The target is a nucleotidyltransferase from Methanosarcina, or possibly one domain of it. The site considered here is mostly helical, with adjoining loops, and mixes charged, aromatic and aliphatic side chains.

Target sequence: MILLDTIESCERFIEGMDFDEFVSDEKNTFVLRHPLKIIGEAVKHIPDEIRKEYISAPWRKISGTCDVMMIHAYFGVDLDVVWKTANERLPELKKDIEKILKEKNLY

The binder is a nanobody (VHH) of 121 residues, numbered sequentially rather than by an antibody scheme.

Starting sequence: QVQLVESGGGLVQAGDSLRLSCAASGLTISNYDLGWFRQAPGREREFVASILAGDGTTYGTDSVKGRFAISRDNAKNTMYLQMNSLKPEDTAVYYCAAARIEDDGYPARYWGQGTQVTVSS

All structures and binding effects are computational predictions, not experimental measurements. Each trial alters the working design, meaning the best nanobody so far. The starting design has no reliably modelled binding position, so its contacts are unknown.

## Trial 1: Ala97→Glu

Ala97→Glu adds a charge at the base of CDR3. The substitution is predicted to be damaging and is dropped. The variant cannot be placed reliably either, so no contact explains the result.

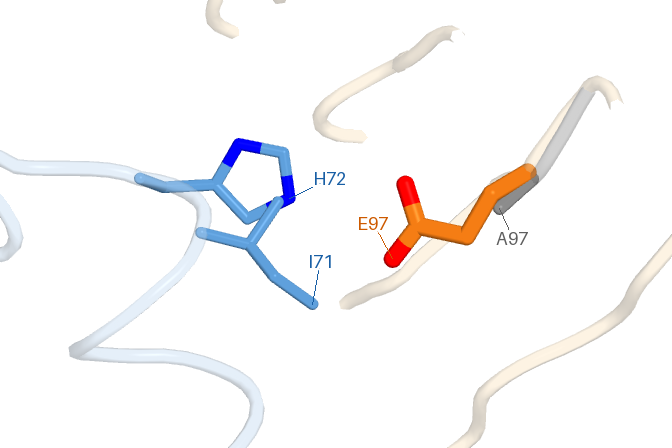
Ala97→Glu near target Ile71 and His72, with the old binder laid onto the new pose (old side chain gray, new orange, target residues blue). Here and below, any dashes link polar atoms that lie close in one sampled model; the text goes by what most predictions agree on, which may be fewer bonds.

## Trial 2: Leu52→Tyr

Leu52→Tyr puts an aromatic ring in CDR2. It is predicted to be tolerated, with little change either way. The binding position remains unresolved, and Leu52 stays.

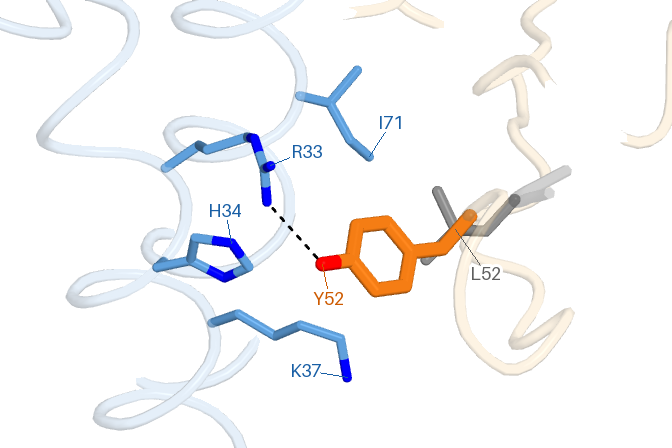
Leu52→Tyr with target Arg33, His34, Lys37 and Ile71.

## Trial 3: Tyr59→Asn and Ile101→Glu

Tyr59→Asn in CDR2 accompanies Ile101→Glu in CDR3; neither old residue has known contacts. The pair is expected to enhance affinity and enters the working design.

A defined interface now emerges. Asn59 rests against target Ile71, while Glu101 lies against target Phe30 and forms a salt bridge with target Arg33. That charge pairing may help orient CDR3, but the two contributions cannot be separated.

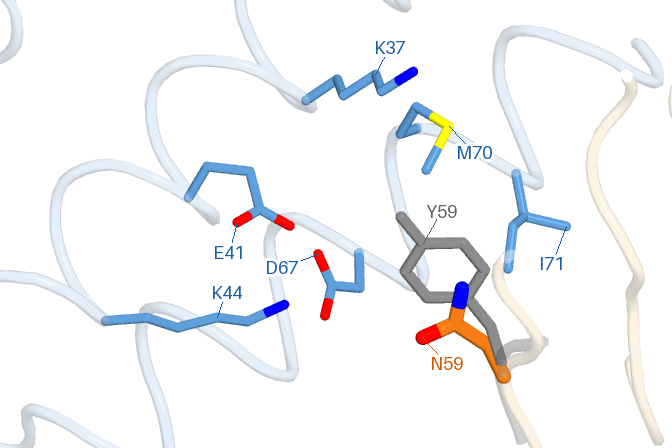
Tyr59→Asn with target Asp67, Met70, Ile71 and neighbours.

## Trial 4: Leu52→Tyr

Leu52→Tyr is now made in the updated design, where the leucine only grazes target Lys37. Here it is expected to reduce affinity, and it is discarded. Tyr52 reaches target Met70, but its polar hydroxyl may be poorly accommodated there.

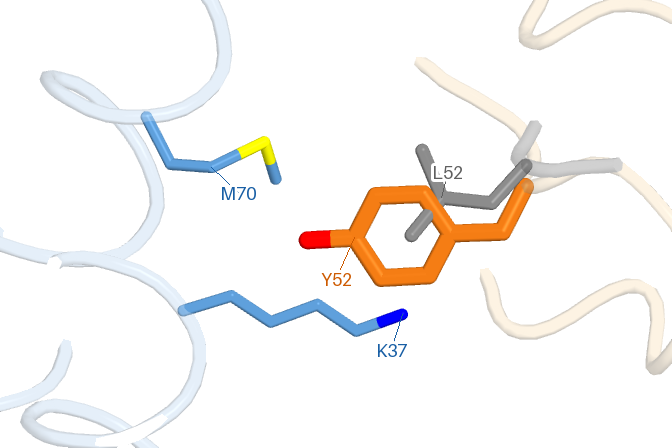
Leu52→Tyr with target Lys37 and Met70.

## Trial 5: Leu52→Asp and Tyr106→Trp

Leu52→Asp replaces the same marginal contact. Tyr106→Trp replaces a CDR3 residue that hydrogen-bonds to target Asp25 and lies against both it and Lys27.

The combination is predicted to be severely damaging, and neither substitution is kept. The variant has no dependable binding position. The added charge, the larger ring or the missing tyrosine hydroxyl could each be responsible.

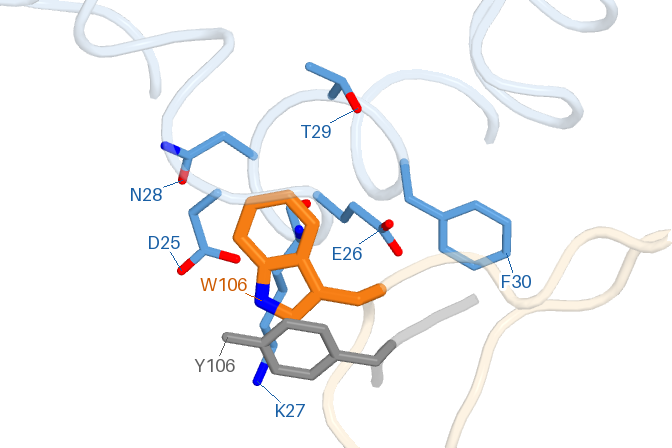
Tyr106→Trp with target Asp25 to Phe30, the variant laid onto the earlier pose.

## Trial 6: Ala99→Trp

Ala99→Trp enlarges a CDR3 residue nestled against target Tyr74 and Phe75. A large reduction in affinity is expected, so alanine stays. The complex can no longer be modelled with confidence, plausibly because an indole ring cannot fit where a methyl group already meets the target.

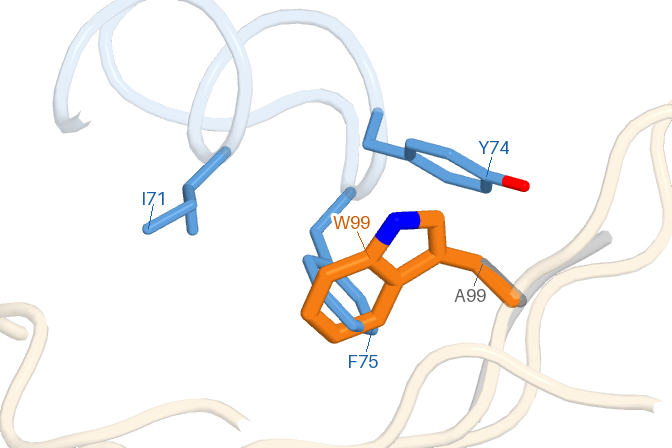
Ala99→Trp with target Ile71, Tyr74 and Phe75, overlaid on the earlier pose.

## Trial 7: Asp33→Leu

Asp33 in CDR1 touches target Tyr74 and hydrogen-bonds to it. Asp33→Leu is predicted to be advantageous and is carried forward.

Leu33 contacts both target Tyr74 and Phe75, and binder Trp111 also gains contact with Phe75. Covering these rings with a nonpolar side chain probably outweighs the lost hydrogen bond, and it avoids the cost of stripping water from a carboxylate.

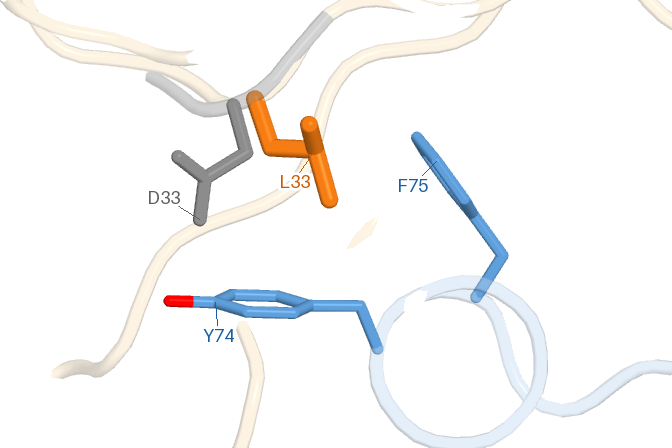
Asp33→Leu with target Tyr74 and Phe75.

## Trial 8: Ala99→Ser

Ala99→Ser adds a hydroxyl to the residue facing target Tyr74 and Phe75. This is predicted to be highly damaging, and the working design is unchanged. No reliable binding position remains. In this sequence context, the hydroxyl may fail to find a partner among the aromatic rings.

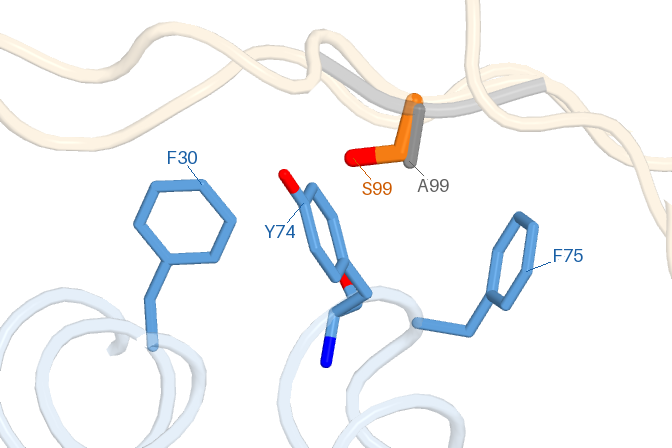
Ala99→Ser with target Phe30, Tyr74 and Phe75, overlaid on the earlier pose.

## Trial 9: Tyr106→Asn and Pro107→Phe

Tyr106→Asn replaces the ring that meets target Asp25 and Lys27, and Pro107→Phe replaces a proline seated against target Glu26 and Phe30. Together they are expected to reduce affinity sharply and are rejected.

Asn106 makes no lasting contact, while Phe107 meets target Phe30, Arg33 and Tyr74. Binder Phe47 and Ser50 gain contacts with target His72 and Ile71, respectively. However, binder Glu101 leaves target Phe30, and binder Asp104 and Arg109 lose their hydrogen bonds to target Lys27 and Ala73. This pattern suggests that CDR3 has shifted.

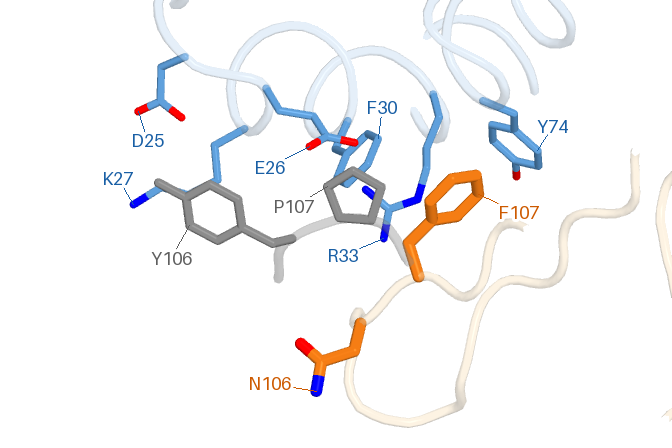
Tyr106→Asn and Pro107→Phe with target Asp25, Glu26, Lys27, Phe30, Arg33 and Tyr74.

## Trial 10: Arg109→Tyr

Arg109 in CDR3 forms a salt bridge with target Glu26, hydrogen-bonds to the target backbone at Ala73 and Tyr74, and rests on target Phe75. Arg109→Tyr is predicted to be severely damaging, so arginine remains.

The variant cannot be positioned reliably. Tyrosine probably fails because it supplies neither the positive charge nor the multiple hydrogen-bond donors of arginine.

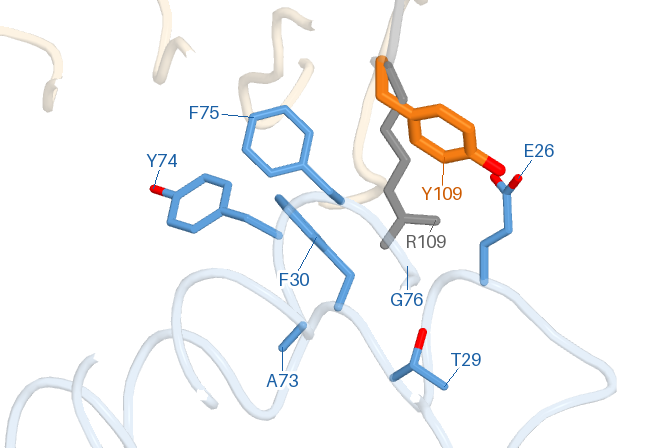
Arg109→Tyr with target Glu26, Ala73, Tyr74, Phe75 and neighbours, overlaid on the earlier pose.

## Trial 11: Leu34→Gln and Gly35→Asn

Leu34→Gln and Gly35→Asn alter two CDR1 residues that only brush target Phe75. Affinity is expected to fall steeply, and both are dropped. The binding position becomes uncertain. Such slight contacts explain little, though polar groups here might disturb the nanobody's core or crowd the target ring.

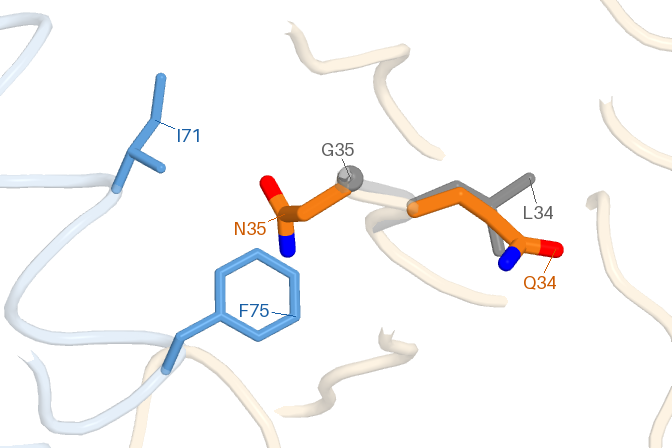
Leu34→Gln and Gly35→Asn with target Ile71 and Phe75, overlaid on the earlier pose.

## Trial 12: Ala97→Thr and Asp104→Gly

Ala97→Thr enlarges a residue touching target Phe75, while Asp104→Gly changes a CDR3 residue with a backbone hydrogen bond to target Lys27. The pair is predicted to be very damaging and is not retained. With no trustworthy binding position, crowding by threonine and loosening of the loop by glycine both remain possible causes.

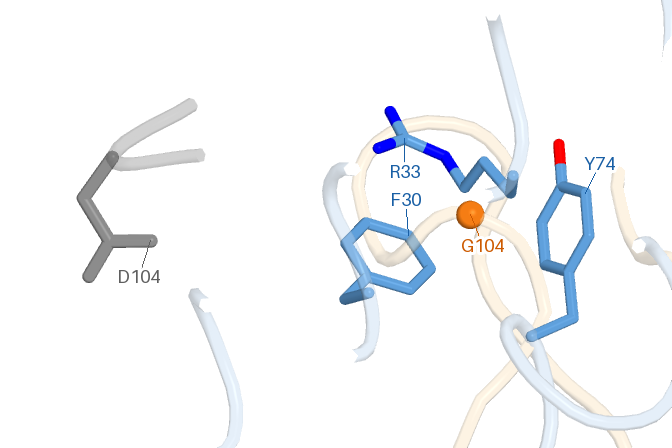
Asp104→Gly with target Phe30, Arg33 and Tyr74, overlaid on the earlier pose.

## Trial 13: Leu52→Phe

Leu52 has no persistent target contact at this stage. Leu52→Phe is expected to enhance affinity and joins the working design.

Phe52 reaches target Tyr74, probably extending the nonpolar cover over that ring. Its contrast with tyrosine at this position may reflect the absent hydroxyl, although the tyrosine variants also lacked Leu33.

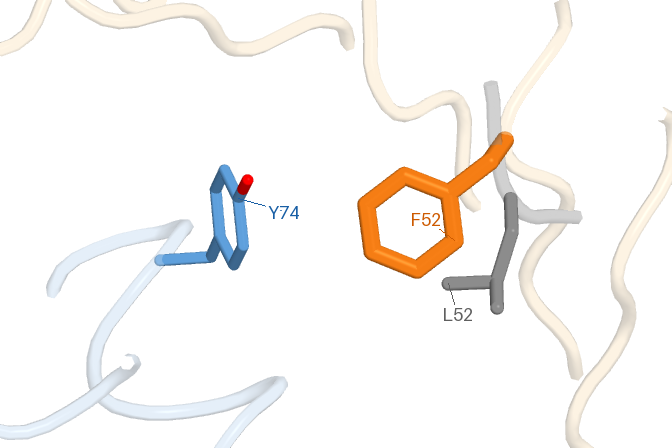
Leu52→Phe with target Tyr74.

## Trial 14: Phe52→Lys

Phe52→Lys exchanges the ring resting on target Tyr74 for a flexible, positively charged chain. The substitution is predicted to be damaging, and phenylalanine stays.

Lys52 sits close to target Lys37. Charge repulsion and the lost aromatic contact likely outweigh the contact that binder Asn59 regains with target Ile71.

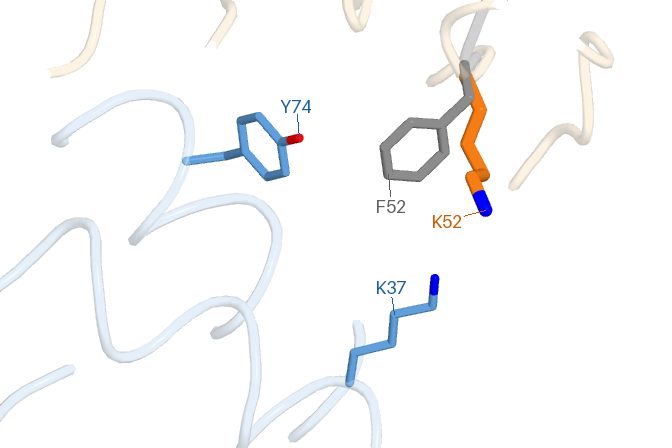
Phe52→Lys with target Lys37 and Tyr74.

## Trial 15: Ser50→Asn and Tyr106→Arg

Ser50→Asn changes a CDR2 residue touching target Ile71, and Tyr106→Arg changes the partner of target Asp25 and Lys27. The two are expected to reduce affinity and are set aside.

Asn50 still touches target Ile71, and Arg106 forms a salt bridge with target Asp25 while lying against Lys27. Elsewhere, binder Arg109 loses its salt bridge with target Glu26, and binder Phe52 moves from target Tyr74 to Ile71. The new charge pair apparently does not make up for these losses.

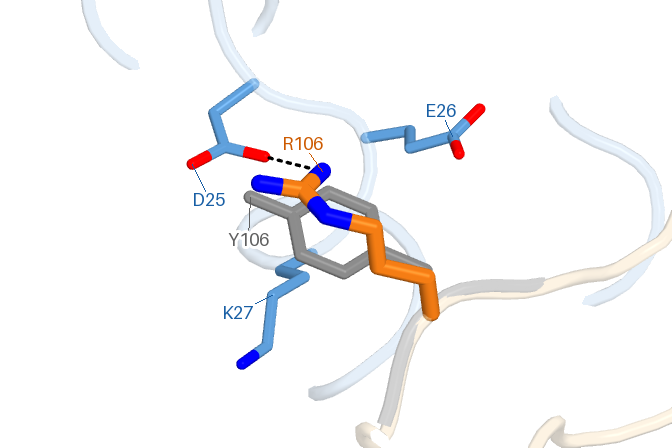
Tyr106→Arg with target Asp25, Glu26 and Lys27.

## Trial 16: Ala99→Phe and Asp104→Leu

Ala99→Phe places a ring where alanine meets target Tyr74 and Phe75, and Asp104→Leu alters the residue with a backbone hydrogen bond to target Lys27. The result is predicted to be strongly damaging, and neither is adopted. No credible binding position is found. Crowding at binder position 99 would agree with the tryptophan result, but Leu104 may also contribute.

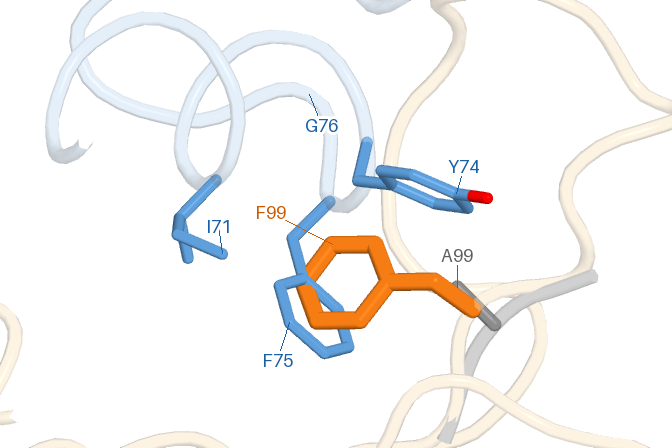
Ala99→Phe with target Ile71, Tyr74, Phe75 and Gly76, overlaid on the earlier pose.

## Trial 17: Asn59→Tyr and Ala99→Ser

Asn59→Tyr restores the starting residue where asparagine only skims target Asp67, Met70 and Ile71. Ala99→Ser again changes the residue against target Tyr74 and Phe75. This combination is predicted to be advantageous and becomes the working design.

Tyr59 packs against all three of its target neighbours. Ser99 keeps both ring contacts and hydrogen-bonds to the backbone of target Tyr74. Binder Phe52 gains contact with target Lys37, and binder Arg109 gains a hydrogen bond to target Thr29.

Serine alone was predicted to be highly damaging in trial 8, before Phe52 and Tyr59 were present. Those rings may now hold the binder where the hydroxyl finds a partner, but neither substitution can be credited alone.

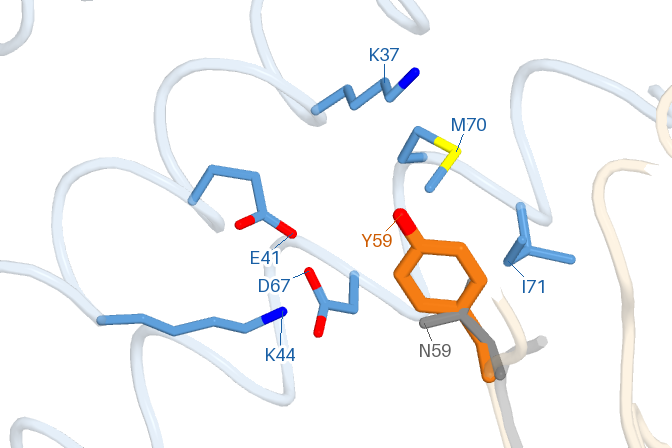
Asn59→Tyr with target Asp67, Met70, Ile71 and neighbours.

## Trial 18: Tyr59→Val

Tyr59→Val shortens the side chain spanning target Asp67, Met70 and Ile71. It is expected to reduce affinity greatly, so tyrosine is kept.

Val59 reaches only target Asp67. Binder Ser50 and Phe52 gain contact with target Ile71, but Phe52 leaves target Tyr74, and binder Asp104 and Arg109 lose their hydrogen bonds to target Lys27 and Thr29. The tyrosine ring therefore seems to steady the wider interface.

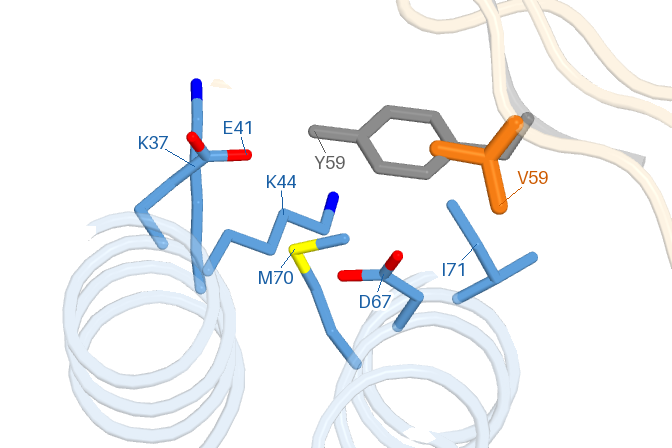
Tyr59→Val with target Asp67, Met70, Ile71 and neighbours.

## What the predictions favor

The best design overall comes from trial 17 and carries Asp33→Leu, Leu52→Phe, Ala99→Ser and Ile101→Glu. Its interface is confidently modelled, and its predicted binding is far better than that of the starting design.

Final sequence: QVQLVESGGGLVQAGDSLRLSCAASGLTISNYLLGWFRQAPGREREFVASIFAGDGTTYGTDSVKGRFAISRDNAKNTMYLQMNSLKPEDTAVYYCAASREEDDGYPARYWGQGTQVTVSS

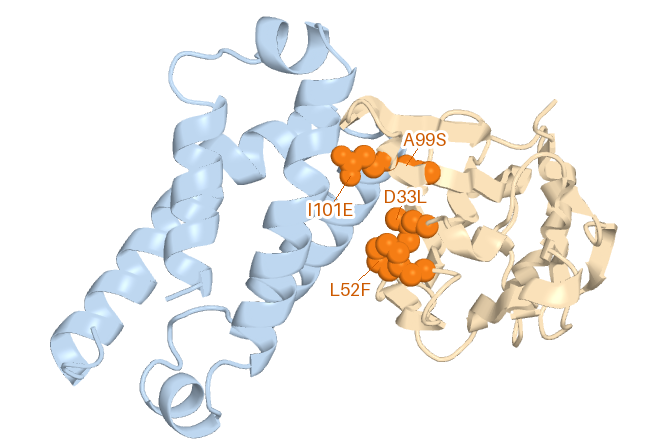
The final complex, with the target pale blue, the binder pale orange and side chains that differ from the start as orange spheres.

The predictions favor nonpolar cover over target Ile71, Tyr74 and Phe75. Binder Leu33 touches all three, with support from framework residues Phe37, Phe47 and Trp111. In CDR2, phenylalanine is preferred at 52 and tyrosine at 59, together covering target Lys37, Asp67, Met70, Ile71 and Tyr74. Binder positions 97 and 99 appear to need small side chains beside target Phe75, with Ser99 favored only in the design that also has both CDR2 rings.

Around this patch, the models favor matched polar partners in CDR3: Glu101 for target Arg33, Tyr106 for target Asp25, and Arg109 for target Glu26, Thr29 and the backbone at Ala73 and Tyr74. Binder Asp104 and Pro107 are best retained, as are Leu34 and Gly35, although these were changed only in paired substitutions.

The predictions argue against bulk at binder position 99, a positive charge near target Lys37, valine at binder position 59 and the loss of Arg109. They also disfavor new contacts that come at the expense of the existing CDR3 network.